The target is a conjectural transcriptional regulatory protein from Pyrobaculum, possibly just one domain of it: MRDFATQRLAEQIINLLREYGELSSADIAKMLGVNRRSVAAVLARLRREGVVEYLGYCFGGNRCNTRWKLKMN

The starting binder is a nanobody, numbered sequentially along its chain: QVQLQESGGGLVQAGGSLRLSCAVSGSSGKVVREDWYRQAPGKQRELVASLILRAFPTYADSVKGRFTITRDNAKNTVYLQMNSLKPEDTAVYYCHAVLVSRGRPPRVGDYWGQGTQVTVSS

Structure prediction before any mutation:
Amino acid sequence: MRDFATQRLAEQIINLLREYGELSSADIAKMLGVNRRSVAAVLARLRREGVVEYLGYCFGGNRCNTRWKLKMN
Amino acid sequence: QVQLQESGGGLVQAGGSLRLSCAVSGSSGKVVREDWYRQAPGKQRELVASLILRAFPTYADSVKGRFTITRDNAKNTVYLQMNSLKPEDTAVYYCHAVLVSRGRPPRVGDYWGQGTQVTVSS
């Protein structure tokens, strides 16, 4: 049961990346109305599973917007 | 420019119903989330309902079973159907929308309406 909510968020993130190509974690959180921590956790899992690719790195800033896209296809 | 226009507020007796509307205009972007918030005098603004990705409604516990959020895609308009209204539902209701531009890179912005007063008398 608890995995259904996490699976839904993962599906929503994948669908956004499929539609828009590349998005920041902050933008994904804003679009879905969920906190950034939840988005970051799901993105990290999807990265470990080879589903998404991490593109961004923050230079010199206090906070970084990580950037993401779907991996392969 | 993007405009959110609320309507449908007014005075209603407890137990009654109202339907709020929020029309989104002036944008070439796609609406990806719509929310209704409310703010009673002296209180913080609170989230009442969300429609996520045009398909997934969520509700505050205080309104579940009484309020329904829907949208008309052709009119680019979101609705809040409010049934079984109580005096504690009295507030200014605000529409909020998150839009994504179709440019490269995509740009995500959020926009607010000016609010509509709902007053529920006992």
């Amino acid at each position: 049961m608890r995995d259904f909510a996490t699976q839904r968020l993962a599906e929503q993130i994948i669908n956004l990346l499929r539609e828009y190509g590349e998005l920041s974690s902050a933008d994904i959180a804003k679009m879905l109305g969920v906190n950034r921590r939840s988005v970051a956790a799901v993105l990290a899992r999807l990265r470990r599973e080879g589903v998404v690719e991490y593109l961004g790195y923050c230079f010199g800033g206090n906070r970084c917007n990580t950037r993401w896209k779907l991996k392969m296809n | 420019q993007v405009q959110l226009q609320e309507s449908g507020g007014g005075l209603v007796q407890a137990g009654g119903s109202l339907r709020l509307s929020c029309a989104v205009s002036g944008s070439s972007g796609k609406v990806v989330r719509e929310d209704w918030y409310r703010q009673a005098p002296g209180k913080q603004r609170e989230l009442v309902a969300s429609l996520i990705l045009r398909a997934f409604p969520t509700y505050a516990d205080s309104v579940k079973g009484r309020f329904t959020i829907t949208r008309d895609n052709a009119k680019n308009t979101v609705y809040l159907q409010m049934n079984s209204l109580k005096p504690e539902d009295t507030a200014v209701y605000y529409c909020h929308a998150v839009l994504v531009s179709r440019g490269r890179p995509p740009r995500v912005g959020d926009y607010w309406g000016q609010g509509t007063q709902v007053t529920v008398s006992s």

Every structure and every effect described here comes from computational prediction, not from measurement.

## Position 33

Were the binder to carry R33L, how would it fare against the starting design? Likely far worse. In the starting design, Arg33 of CDR1 hydrogen-bonds to the backbone of target Lys30 and rests on target Gly33. Leucine cannot make that bond, and the variant finds no reliable placement on the target, so we cannot see what it does instead.

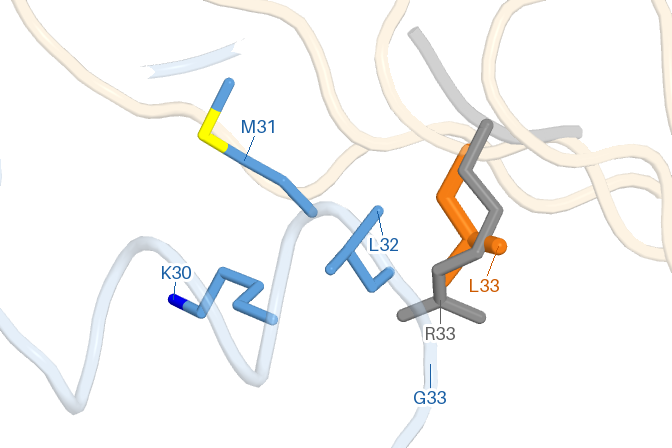
R33L laid onto the earlier pose near target Lys30, Met31, Leu32 and Gly33, with the old side chain gray, the new one orange and target residues blue. These views use one predicted model apiece and draw its polar contacts as dashes; the description keeps to bonds found in a majority of the models.

## Position 107

Can you tell whether R107I affects binding? It seems to: predicted binding improves. Neither arginine nor isoleucine at this CDR3 position keeps a steady contact with the target, so the contacts do not explain the gain. R107I is carried forward, and this variant becomes the current lead.

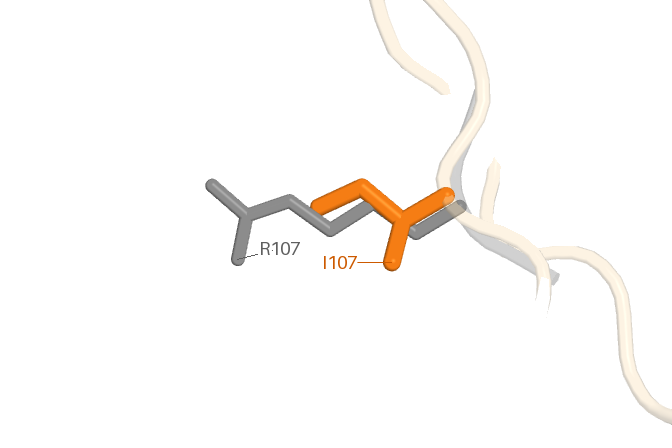
R107I, with no target residue close enough to be drawn.

## Positions 32, 52, 56 and 105

Is V32I/I52P/F56V/P105T predicted to strengthen or weaken binding? To weaken it greatly. Binder Ile32 still sits against target Met31, as the valine did. But binder positions 52, 56 and 105 let go of target Leu32, Arg8 and Arg67, respectively, and the binder's unchanged Leu53 also leaves Leu32. Losing CDR2's hydrophobic hold is a plausible cause, though no single mutation can be blamed.

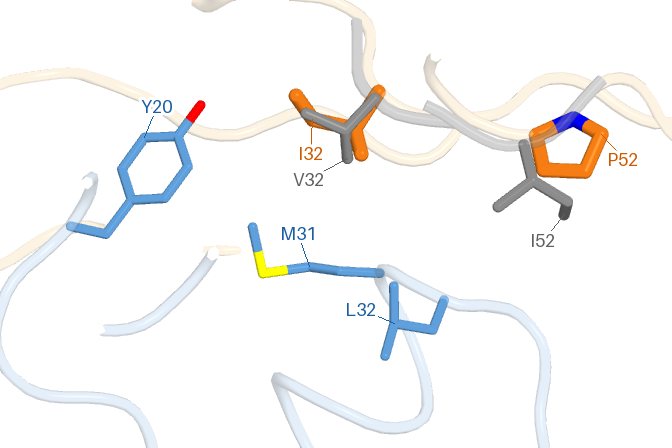
V32I and I52P beside target Tyr20, Met31 and Leu32.

## Position 33 alongside Ile107

If we make R33L in the current lead, do we lose affinity? Yes, predicted affinity falls. Binder Arg33 bonds to the backbone of target Lys30 and lies against Met31 and Gly33, whereas leucine only brushes this stretch and target Arg2. Meanwhile Arg2 gains a salt bridge to binder Asp35, a hydrogen bond to Ser50 and packing with Ile52, but Ile52 leaves target Leu32. Here the exchange apparently does not pay.

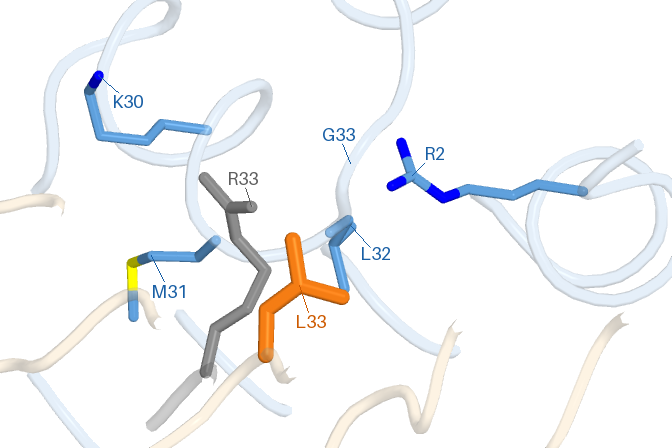
R33L among target Arg2, Lys30, Met31, Leu32 and Gly33.

## Positions 52, 55, 98 and 110

How would a binder with I52L/A55S/V98G/D110E compare with the current lead? Likely far worse, and its position on the target is uncertain. In the lead, binder Ile52 touches target Leu32, Val98 covers target Lys30 and Met31, and Asp110 forms a salt bridge with that lysine; Ala55 has no lasting contact. Glycine removes a packing side chain and glutamate extends the charge's reach, so either could unsettle the site.

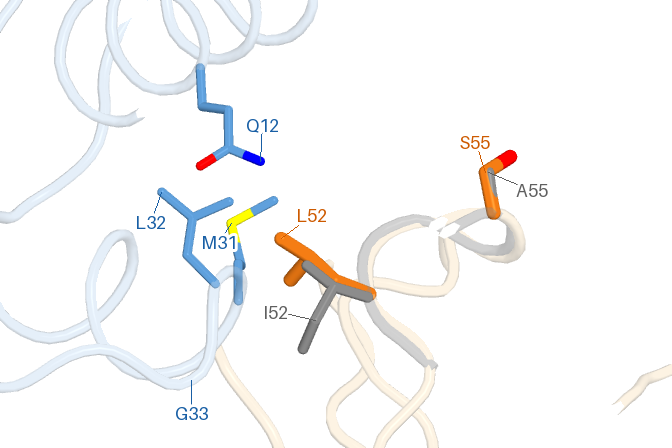
I52L and A55S laid onto the earlier pose near target Gln12, Met31, Leu32 and Gly33.

## Positions 30, 33 and 56

Does K30R/R33L/F56Q affect binding? It seems to: predicted binding weakens sharply. Binder Lys30 has a salt bridge to target Glu19, which the arginine gives up, merely grazing target Tyr20. Binder Leu33 again trades a backbone hydrogen bond for glancing contacts. At binder position 56, packing on target Arg8 gives way to a hydrogen bond with target Gln12, apparently too little to offset the losses.

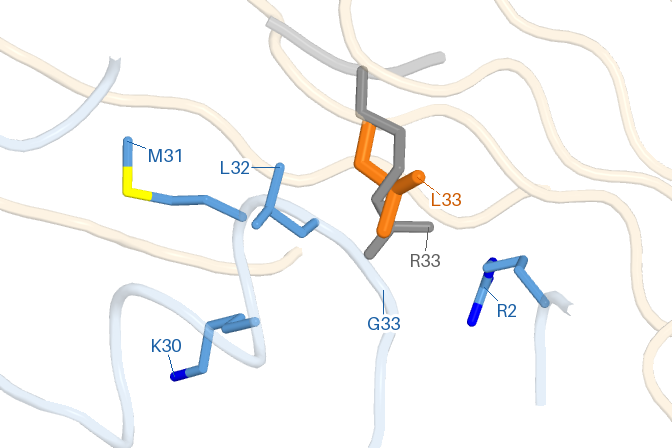
R33L beside target Arg2, Lys30, Met31, Leu32 and Gly33.

## Position 56

Is F56L predicted to strengthen or weaken binding? Neither; predicted binding stays about the same. The ring of binder Phe56 lies against target Arg8, while leucine only skims target Gln12. Since the mutation comes alone, we can infer that the ring contributes little. The current lead keeps Phe56.

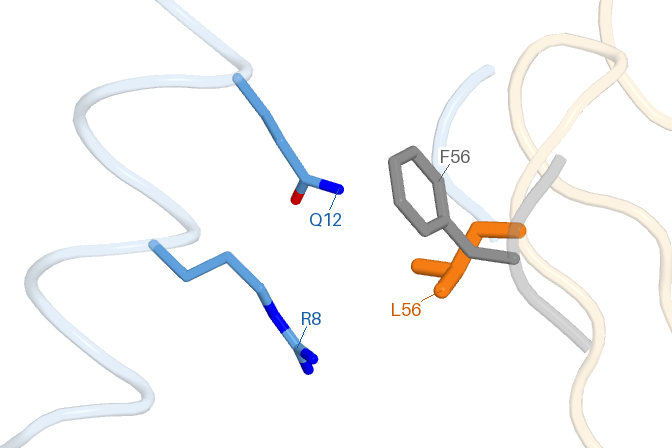
F56L near target Arg8 and Gln12.

## Positions 33, 56 and 110

If we make R33D/F56Y/D110N, do we lose affinity? Yes, the predicted loss is large, and no dependable complex emerges. Binder Asp33 cannot donate arginine's hydrogen bond to the backbone of target Lys30, and neutral Asn110 cannot form a salt bridge with that lysine's side chain. Tyr56 adds a hydroxyl to the ring beside target Arg8. The changes around Lys30 are the natural suspects, though neither is isolated.

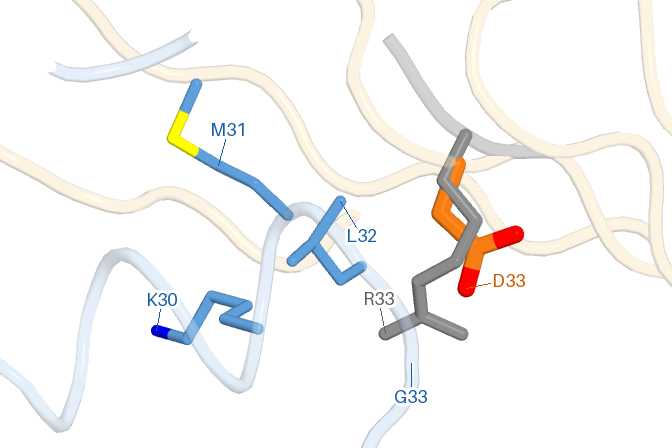
R33D laid onto the earlier pose near target Lys30, Met31, Leu32 and Gly33.

## Positions 56, 100, 106 and 110

Were the binder to carry F56V/V100P/P106D/D110Q, how would it fare? Likely far worse than the current lead, with no trustworthy binding arrangement. In the lead's CDR3, Val100 meets target Tyr20 and Met31, and Pro106 meets target Tyr20 and Leu23. The variant constrains the backbone at 100 and brings a charge to that hydrophobic surface at 106. It also removes the binder's charged partner for target Lys30 and the ring at target Arg8, so the cost may well be shared.

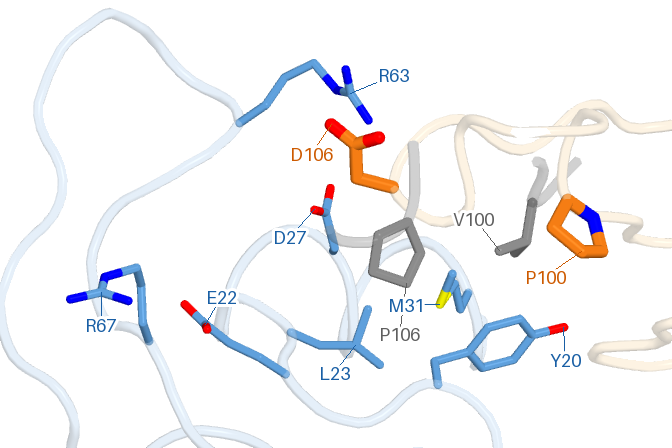
P106D and V100P near target Tyr20, Glu22, Leu23, Asp27 and Met31.

## Tyrosine at 108

Can you tell whether V108Y affects binding? It seems to: predicted binding is much weaker. Binder Val108 nestles against target Asp27, Lys30 and Met31. With tyrosine, the complex can no longer be modelled with confidence, which suggests that a large, rigid ring does not fit this space.

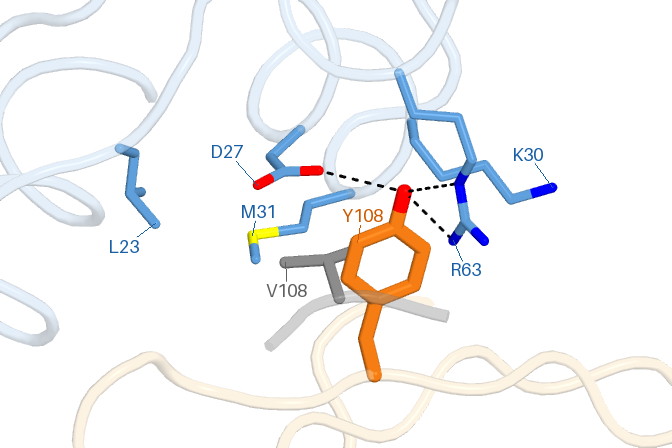
V108Y beside target Leu23, Asp27, Lys30, Met31 and Arg63.

## Positions 52, 100, 106 and 108

Is I52M/V100S/P106A/V108A predicted to strengthen or weaken binding? To weaken it severely, leaving the binder without a settled position. The three CDR3 mutations shrink side chains that together cover target Tyr20, Leu23, Asp27, Lys30 and Met31. In CDR2, flexible methionine replaces the branched isoleucine on target Leu32. Too much hydrophobic packing probably disappears at once.

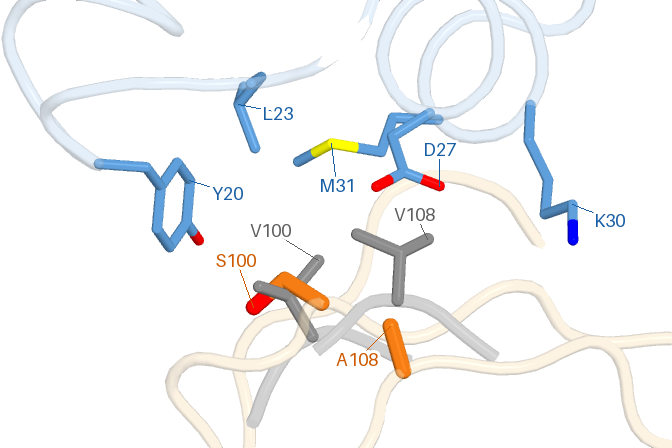
V108A and V100S laid onto the earlier pose near target Tyr20, Leu23, Asp27, Lys30 and Met31.

## Positions 52, 53, 56 and 105

If we make I52L/L53M/F56L/P105K, do we lose affinity? Yes, predicted affinity drops. Binder Leu52 keeps the contact with target Leu32, but Met53 moves from Leu32 to target Leu16. Binder Leu56 leaves target Arg8, a change tolerated on its own. Where binder Pro105 rested on target Arg67, lysine now puts one positive charge near another, and that repulsion may contribute.

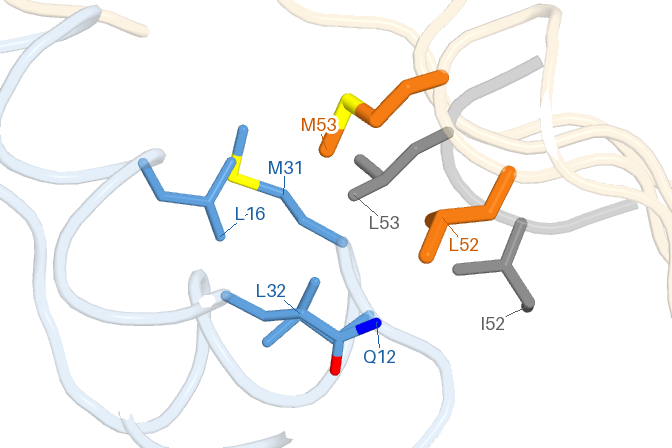
I52L and L53M near target Gln12, Leu16, Met31 and Leu32.

## Position 52

How would a binder with I52W compare with the current lead? Likely far worse. Binder Ile52 fits against target Leu32, but the tryptophan variant yields no convincing docked structure. Both side chains are hydrophobic, so size and shape are the probable trouble.

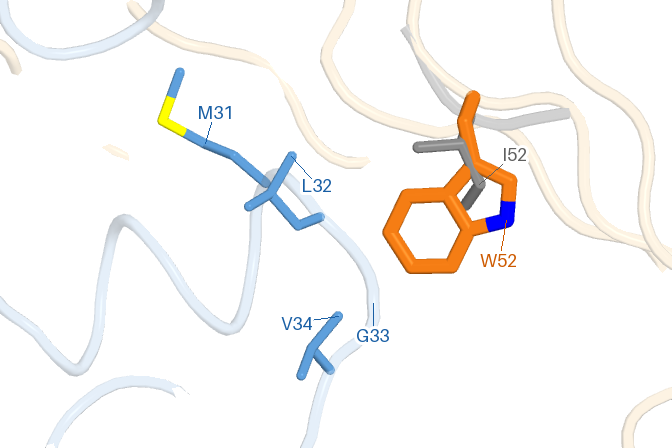
I52W laid onto the earlier pose near target Met31, Leu32, Gly33 and Val34.

## Glutamine at 108

Does V108Q affect binding? It seems to: predicted binding weakens greatly, and the binder's placement becomes unreliable. Target Asp27 and Lys30 might look like partners for an amide, but binder Val108 makes packing contacts with them and with Met31. Together with the tyrosine result, this suggests that the site prefers a compact, nonpolar side chain.

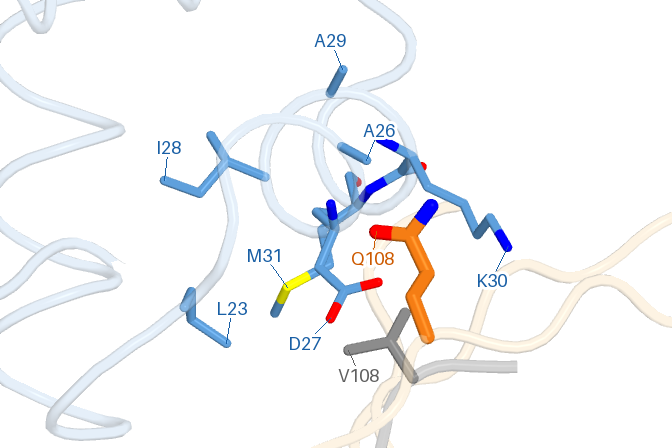
V108Q laid onto the earlier pose near target Leu23, Asp27, Lys30 and Met31.

## Positions 56, 100, 108 and 109

Is F56Q/V100A/V108I/G109D predicted to strengthen or weaken binding? To strengthen it. Binder Gln56 exchanges packing on target Arg8 for a hydrogen bond to target Gln12. Binder Ile108 keeps valine's contacts with target Asp27, Lys30 and Met31, while Ala100 holds target Tyr20 but, like the unchanged Val98, loses Met31. Binder Asp109 lightly touches target Lys30, where glycine had no steady contact.

The hydrogen bond, a fuller fit at 108 or the added negative charge could each help, and we cannot separate them. All four mutations enter the current lead.

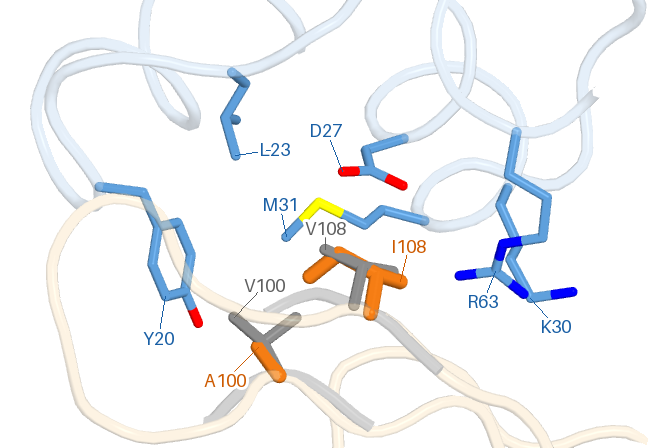
V108I and V100A beside target Tyr20, Leu23, Asp27, Lys30 and Met31.

## Positions 30, 52, 56 and 108

If we make K30R/I52N/Q56F/I108V, do we lose affinity? Yes, it is predicted to fall. This time binder Arg30 preserves the salt bridge to target Glu19, and Val108 touches the same residues as isoleucine. The visible losses are in CDR2: polar Asn52 only grazes target Gln12 and Leu32, Leu53 slips off Leu32, and Phe56 gives up the hydrogen bond to Gln12 while scarcely reaching target Arg8. That loosening probably contributes to the decline.

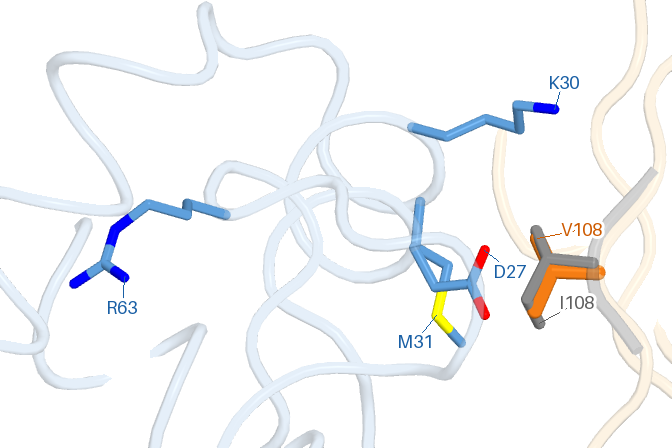
I108V near target Asp27, Lys30, Met31 and Arg63.

## Positions 33, 57 and 103

Were the binder to carry R33L/P57T/G103S, how would it fare? Likely better than the current lead. Binder position 33 loses its hydrogen bond to the backbone of target Lys30 and its contact with Gly33, but the leucine now packs against target Arg2 and Met31. Binder Gln56 gains packing on target Arg8, and Val98 regains Met31.

Binder positions 57 and 103 have no steady target contact before or after, though the mutations could alter loop shape. R33L hurt both times it came alone, so its effect seems to depend on the surrounding sequence, and we cannot credit it individually. All three mutations are kept.

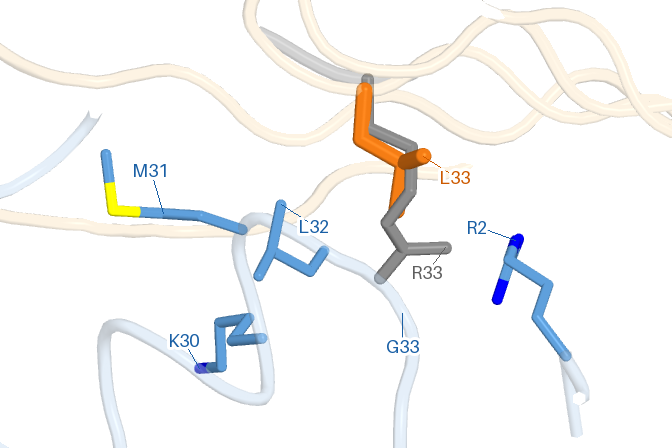
R33L against target Arg2, Lys30, Met31, Leu32 and Gly33.

## What the predictions favor

The best design carries R33L/F56Q/P57T/V100A/G103S/R107I/V108I/G109D and is predicted to bind far better than the start, with a confidently modelled interface: QVQLQESGGGLVQAGGSLRLSCAVSGSSGKVVLEDWYRQAPGKQRELVASLILRAQTTYADSVKGRFTITRDNAKNTVYLQMNSLKPEDTAVYYCHAVLASRSRPPIIDDYWGQGTQVTVSS

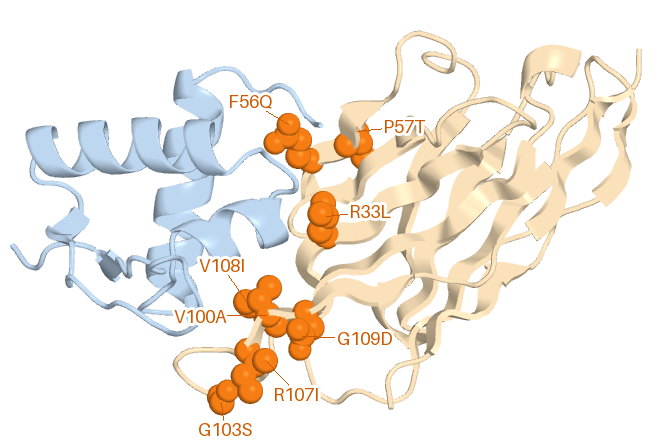
The whole final complex, with the target pale blue, the binder pale orange and side chains that differ from the start as orange spheres.

The predictions favor compact, nonpolar side chains over the target's helical surface. Binder Val32, Leu33, Val98 and Ile108 surround target Met31, while Ile52 and Leu53 cover target Leu32 and reach Phe4 and Leu16, respectively. Binder Ala100, Arg104 and Pro106 lie against target Tyr20. Position 108 suits valine or isoleucine, and every variant that replaces Ile52 scores worse, although only tryptophan is tried alone.

Around this core, they favor matched polar partners: binder Lys30 with target Glu19, binder Asp110 with target Lys30, and binder Gln56 with target Gln12. In the final design, binder Asp35, Ser50 and framework Leu47 also engage target Arg2. Position 33 depends on context, with arginine preferred in the earlier designs and leucine fitting the final one. Isoleucine is favored over arginine at 107 without any steady target contact.

The clearest things to avoid are tryptophan at binder position 52 and tyrosine or glutamine at 108. Combined mutations also argue, less directly, against shrinking several CDR3 packing residues together, removing the charge at 110, or placing a positive charge near target Arg67.